Engineer: The target is a DUF4180 domain-containing protein from Pseudonocardiaceae: MHTITESHGHRVLTVADDVALGGEDEAVDLIGLAFGEQADVVAVPAELVDERFYELRTRVAGDVVRKFAAYQIRLVVLGDLTGRLAASDSLRAFVYEANRGRDIWFLADRTELDERLRTARETLGRSR

The starting binder is an antibody Fv: VH: EVQLVQSGAEVKKPGSSVKVSCKASGGTFKKYLISWVRQAPGQGLEWMGAILPIYGIRNYAQKFQGRVTITADESTSTAYMELSSLRSEDTAVYYCARNDLDKPALQYWGQGTLVTVSS VL: NFMLTQPHSVSESPGKTVTISCTRSSGSIIFYYVQWYQQRPGSAPTTVIYEDKKRPSGVPDRFSGSIDSSSNSASLTISGLKTEDEADYYCQSLDTEHNEVIFGGGTKLTVL

What does the site look like?

Analyst: Every structure here, like every gain, loss or neutral result, is a computational estimate rather than a measurement. H: and L: mark the antibody's heavy and light chains, numbered sequentially along each, and residues without a prefix are the target's.

The site is largely helical. CDR-H2 gathers around Phe35, while CDR-H3 lies against Val28, Phe35, Ala70 and Tyr71. CDR-L1 reaches from Arg66 and Ala69 to Phe94 and Asp103, CDR-L2 faces charged residues including Glu24 and Lys67, and CDR-L3 meets the loop residues Gln72, Arg102 and Asp103. Each trial is compared with the reference, the best design so far.

Engineer: The first trial changes L:glutamate 97 to aspartate, in CDR-L3. How does it fare?

Analyst: It is inferior by the score, so the start remains the reference. L:Glu97 rests against Arg102 and makes a backbone hydrogen bond to Arg121. Aspartate keeps the charge but is one carbon shorter, so reach may matter, though the variant has no reliable model to confirm that.

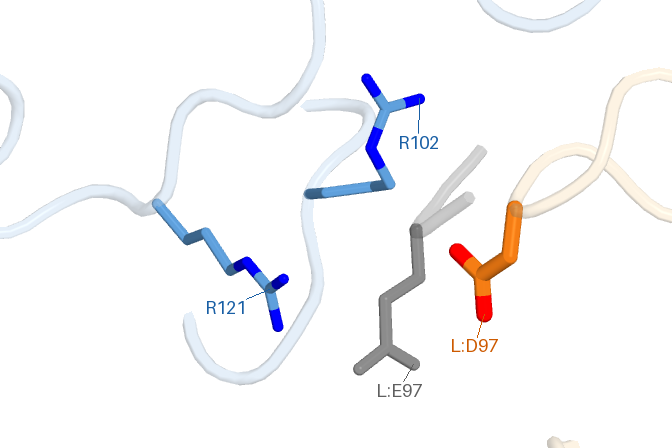
L:glutamate 97 to aspartate, with the old side chain in gray, the new one in orange, and the target's Arg102 and Arg121 in blue. In every panel, a dashed line is a polar contact in that particular model; the text follows the consensus of the predictions, so the two can differ.

Engineer: What about H:arginine 58 to threonine, in CDR-H2?

Analyst: Predicted affinity is lower, and arginine stays. H:Arg58 only grazes Gly125 and Arg128, and the threonine variant cannot be placed with confidence. These contacts do not explain the loss.

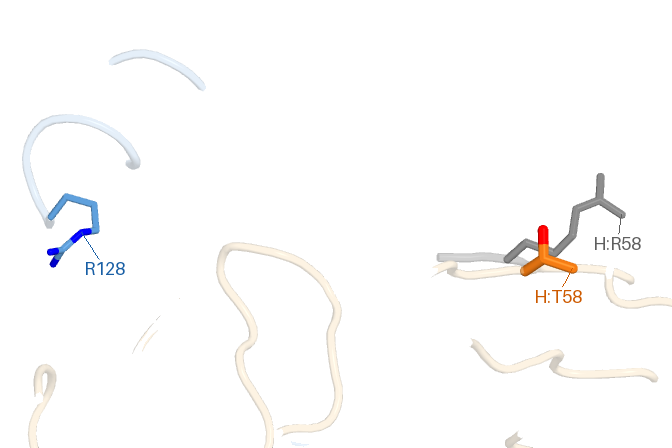
H:arginine 58 to threonine, shown with the target's Arg128.

Engineer: And L:asparagine 99 to glycine, in CDR-L3?

Analyst: That edit is expected to help, and the variant becomes the reference. L:Asn99 lies against Gln72, which glycine hardly reaches, but nearby L:Thr96 gains a contact with Ala69. Removing the side chain may give the loop the room or backbone freedom to settle better.

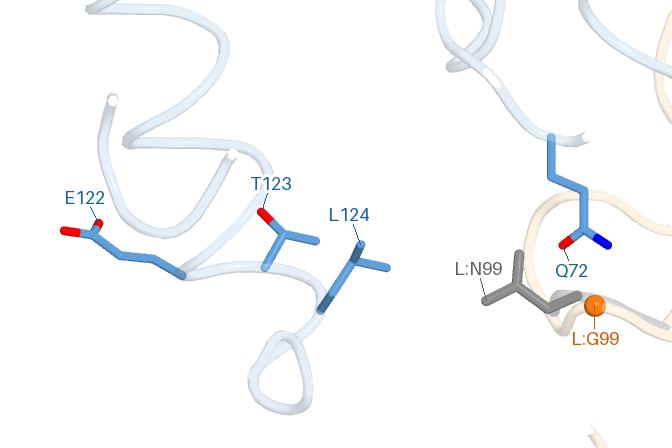
L:asparagine 99 to glycine, with the target's Gln72, Glu122, Thr123 and Leu124.

Engineer: Next is L:tyrosine 32 to phenylalanine, in CDR-L1. What happens?

Analyst: It is computed to be strongly unfavorable and is dropped. L:Tyr32 sits against Ala69 and Asp103 and hydrogen-bonds to Asp103. Phenylalanine keeps the ring but lacks the hydroxyl, a good donor for a carboxylate. Losing that bond is the likely cause, although the variant's pose is uncertain.

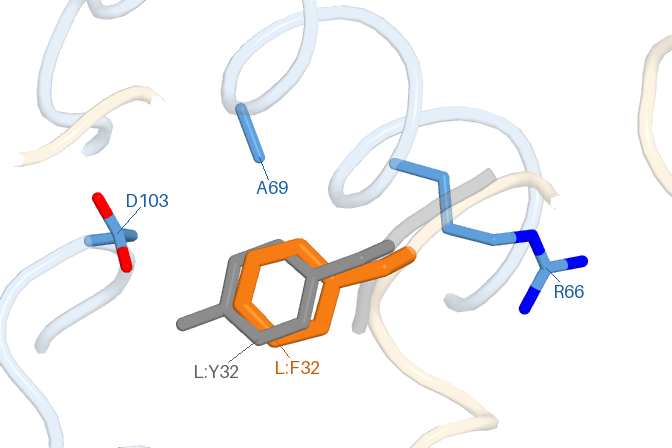
L:tyrosine 32 to phenylalanine, overlaid on the reference pose beside the target's Arg66, Ala69 and Asp103.

Engineer: One position earlier, what does L:phenylalanine 31 to histidine do?

Analyst: Predicted affinity is far lower, so the reference holds. L:Phe31 nestles among the target's Phe94, Glu97, Ala98 and Ile104, a mostly nonpolar patch. No dependable pose emerges for histidine, but its smaller, more polar ring probably covers that patch poorly and costs more to take out of water.

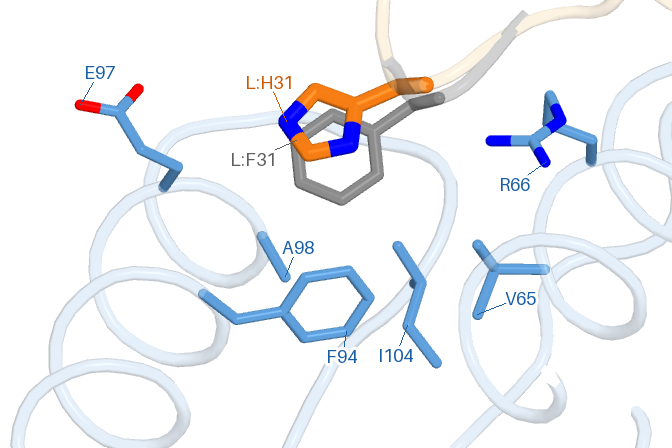
L:phenylalanine 31 to histidine, laid onto the reference pose near the target's Phe94, Glu97, Ala98 and Ile104.

Engineer: How does H:proline 104 to valine compare, in CDR-H3?

Analyst: It is far superior by the score and joins L:Gly99 in the reference. Proline touches Ala70, whereas valine touches both Ala70 and Tyr71. The surroundings adjust too: H:Leu101 leaves Phe35, L:Tyr33 leaves Ala70, H:Lys103 loses its backbone hydrogen bond to Tyr71, and L:Lys54 comes near the like-charged Lys67. The added nonpolar contact, perhaps with release from proline's backbone constraint, seems to outweigh those costs.

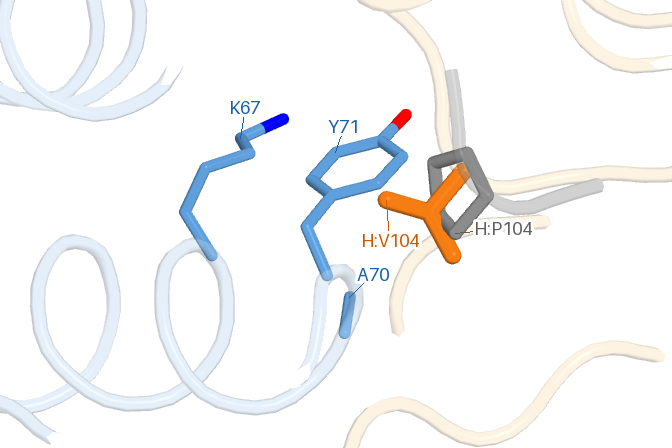
H:proline 104 to valine, with the target's Lys67, Ala70 and Tyr71.

Engineer: What comes of H:isoleucine 57 to threonine, in CDR-H2?

Analyst: It is expected to hurt badly and is not kept. H:Ile57 presses against Phe35, while threonine finds no stable contact with the target. The binder shifts, bringing H:Leu33 onto Tyr71 and breaking the backbone hydrogen bond from L:Ile30 to Arg66. Threonine branches like isoleucine but is shorter and polar, which suggests that Phe35 needs a larger hydrocarbon partner.

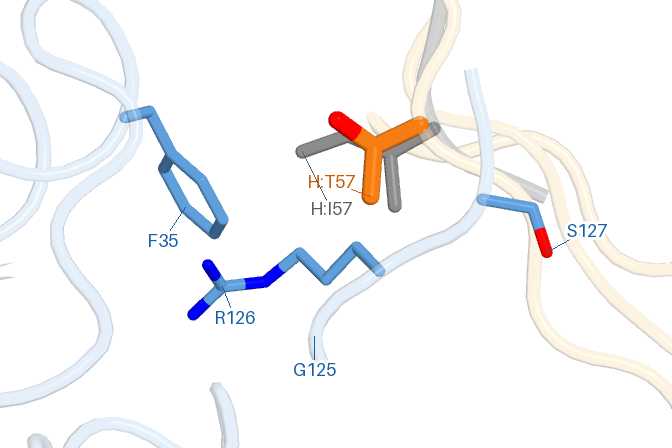
H:isoleucine 57 to threonine, with the target's Phe35, Gly125, Arg126 and Ser127.

Engineer: L:tyrosine 32 to phenylalanine comes up again, now alongside H:Val104. What is the result?

Analyst: Again it is far inferior by the score, and tyrosine stays. L:Tyr32 still contacts Ala69 and bonds to Asp103, and the variant again lacks a trustworthy pose. The same result in two backgrounds strengthens the case for the hydroxyl.

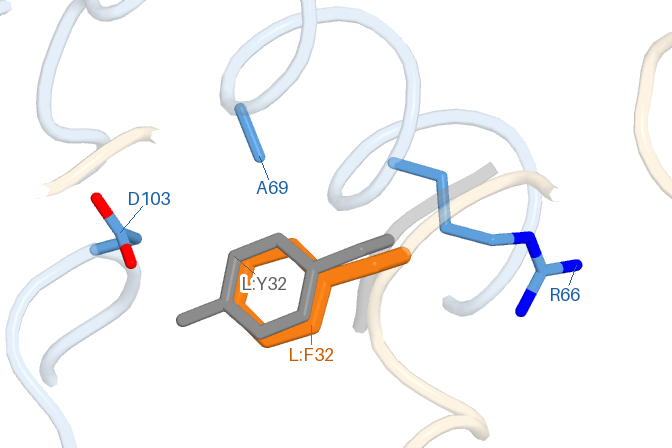
L:tyrosine 32 to phenylalanine, superposed on the current reference with the target's Arg66, Ala69 and Asp103.

Engineer: What about L:glutamate 97 to glutamine?

Analyst: The edit is computed to be highly unfavorable, leaving the reference as it is. In this reference, L:Glu97 lies against Arg102 and forms a salt bridge with Arg121. Glutamine has the same reach without the charge. Its placement is unresolved, but together with the aspartate trial, it suggests that both length and charge matter.

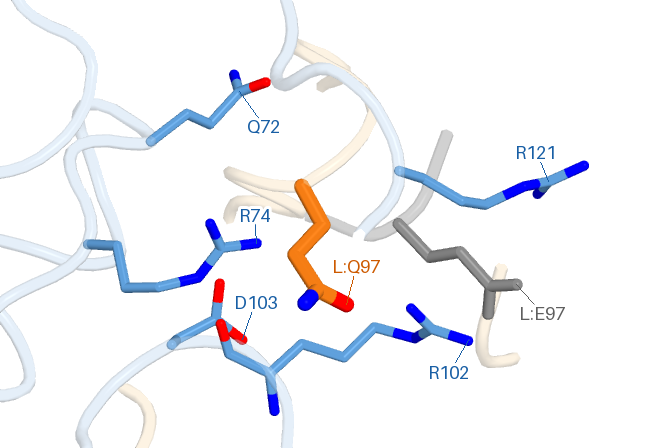
L:glutamate 97 to glutamine, overlaid on the reference pose near the target's Arg102, Asp103 and Arg121.

Engineer: And L:phenylalanine 31 to glycine?

Analyst: Predicted affinity is much lower, so phenylalanine is retained. Glycine has no side chain to offer Phe94, Glu97, Ala98 and Ile104, and it may loosen the loop. This variant cannot be modelled reliably either, but both substitutions here point to a need for nonpolar bulk.

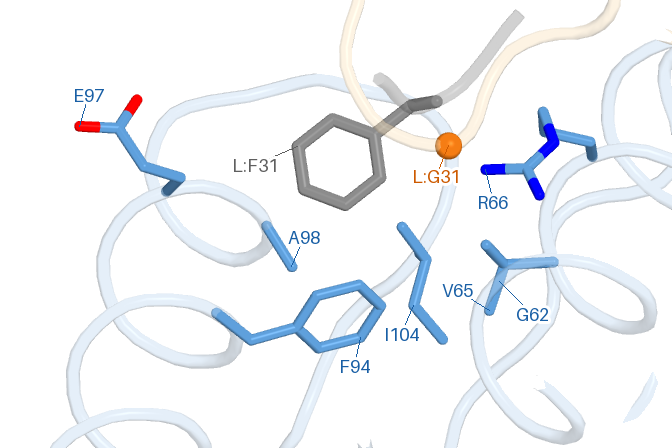
L:phenylalanine 31 to glycine, laid onto the reference pose with the target's Phe94, Glu97, Ala98 and Ile104.

Engineer: How does H:valine 104 to aspartate do?

Analyst: It is expected to hurt a great deal, and valine remains. H:Val104 covers Ala70 and Tyr71. Where aspartate would sit is unclear, but a carboxylate against a methyl group and an aromatic ring would probably shed water with little compensation.

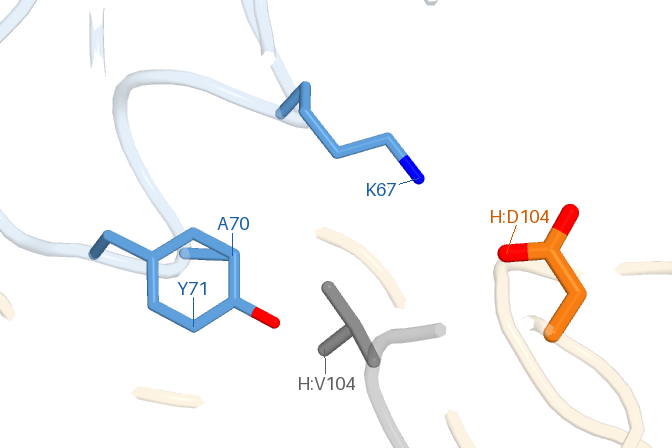
H:valine 104 to aspartate, superposed on the reference with the target's Lys67, Ala70 and Tyr71.

Engineer: In CDR-L2, what is the effect of L:glutamate 51 to aspartate?

Analyst: The variant is far inferior by the score and is set aside. L:Glu51 forms a salt bridge with Lys67 while lying near the like-charged Glu24. A shorter acid might lose the attraction yet still feel the repulsion, though without a credible pose that remains an inference.

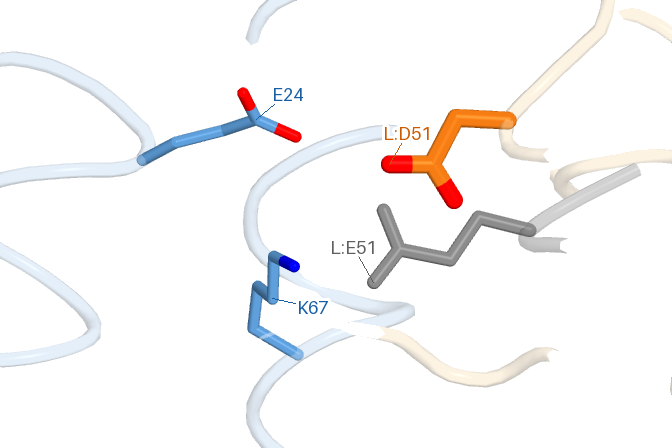
L:glutamate 51 to aspartate, with the target's Glu24 and Lys67.

Engineer: What does L:glutamate 97 to isoleucine give?

Analyst: Much lower predicted affinity, so glutamate stays. The variant's geometry is uncertain, but a branched hydrocarbon cannot replace the salt bridge to Arg121 and may fit poorly beside Arg102. All three replacements are consistent with these arginines preferring a long, acidic partner.

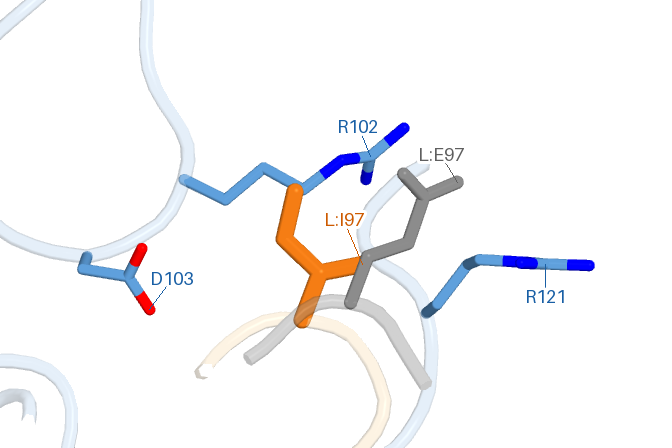
L:glutamate 97 to isoleucine, overlaid on the reference pose beside the target's Arg102, Asp103 and Arg121.

Engineer: And L:isoleucine 30 to tryptophan, in CDR-L1?

Analyst: It is computed to be unfavorable and is not carried forward. L:Ile30 hydrogen-bonds to Arg66 through its backbone. Tryptophan loses that bond and leans on Gly62 and Phe94, while H:Leu33 gains contact with Tyr71 and H:Leu101 with Phe35. The bulky ring may displace the backbone, at a cost the extra packing does not repay.

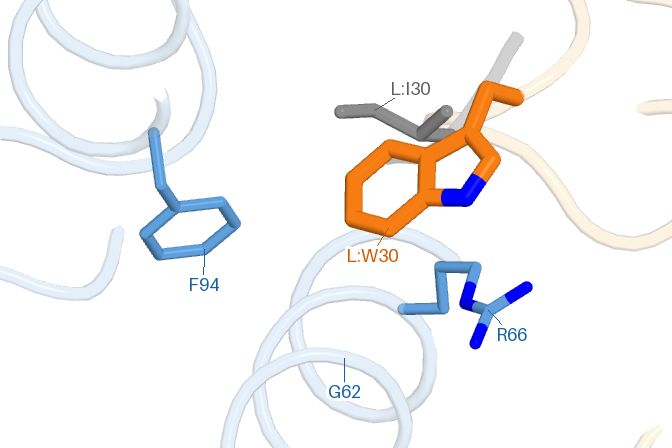
L:isoleucine 30 to tryptophan, with the target's Gly62, Arg66 and Phe94.

Engineer: What about L:leucine 94 to valine, in CDR-L3?

Analyst: Predicted affinity is much higher, making this the new reference. Leucine contacts Ala70, whereas valine contacts Gln72. The heavy chain gains as well: H:Leu33 meets Tyr71, H:Leu101 meets Val28, and H:Arg58 forms a backbone-to-backbone hydrogen bond with Ser127. The smaller side chain may let both chains seat more closely.

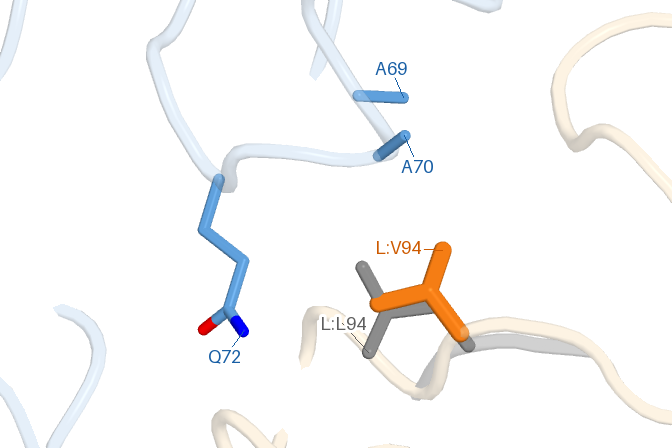
L:leucine 94 to valine, with the target's Ala69, Ala70 and Gln72.

Engineer: How does H:leucine 101 to isoleucine fare, in CDR-H3?

Analyst: It is about level by the score, so the reference keeps leucine. Both isomers touch Ile31, Phe35 and Tyr71 and make a backbone hydrogen bond to Tyr71. Isoleucine gives up Val28, while H:Asn59 gains a hydrogen bond to Gln72, and the two changes may roughly cancel.

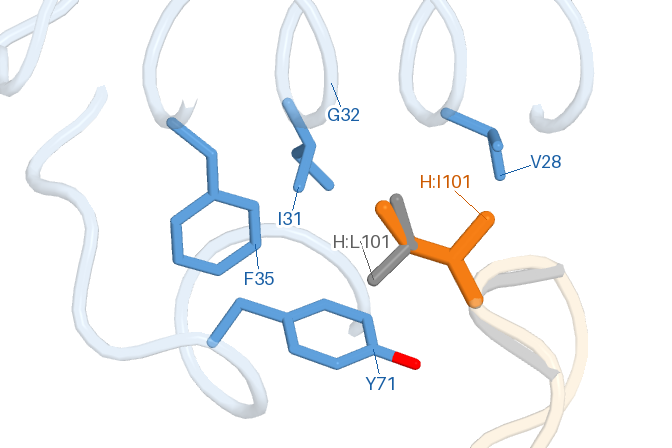
H:leucine 101 to isoleucine, with the target's Val28, Ile31, Gly32, Phe35 and Tyr71.

Engineer: Which design is best overall?

Analyst: The one combining L:asparagine 99 to glycine, H:proline 104 to valine and L:leucine 94 to valine. It is far superior to the start by the score, and its interface is predicted with confidence.

Its sequence is: VH: EVQLVQSGAEVKKPGSSVKVSCKASGGTFKKYLISWVRQAPGQGLEWMGAILPIYGIRNYAQKFQGRVTITADESTSTAYMELSSLRSEDTAVYYCARNDLDKVALQYWGQGTLVTVSS VL: NFMLTQPHSVSESPGKTVTISCTRSSGSIIFYYVQWYQQRPGSAPTTVIYEDKKRPSGVPDRFSGSIDSSSNSASLTISGLKTEDEADYYCQSVDTEHGEVIFGGGTKLTVL

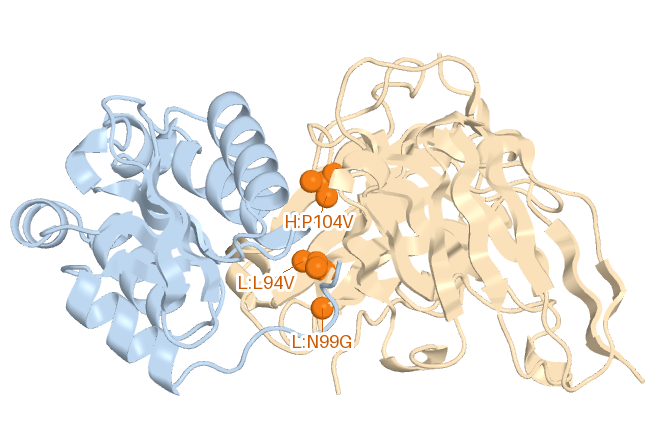
The final complex, with the target in pale blue, the binder in pale orange, and the side chains that differ from the start as orange spheres.

Engineer: So what does this target want from a binder?

Analyst: The predictions favor nonpolar side chains on its helical patches: isoleucine at H:57 against Phe35, leucine or isoleucine at H:101 against Ile31, Phe35 and Tyr71, valine at H:104 against Ala70 and Tyr71, and phenylalanine at L:31 beside Phe94.

At polar sites they favor closely matched partners: the L:Tyr32 hydroxyl for Asp103, L:Glu51 for Lys67, and L:Glu97 beside Arg102, although its salt bridge to Arg121 is absent from the final model. Near Gln72 they prefer small residues, valine at L:94 and glycine at L:99. They also favor keeping L:Ile30, with its backbone bond to Arg66, and H:Arg58.

They argue against polar or charged groups on the nonpolar patches, stripping the ring from L:31, shortening either glutamate, neutralizing L:97, and trading the backbone bond at L:30 for bulk.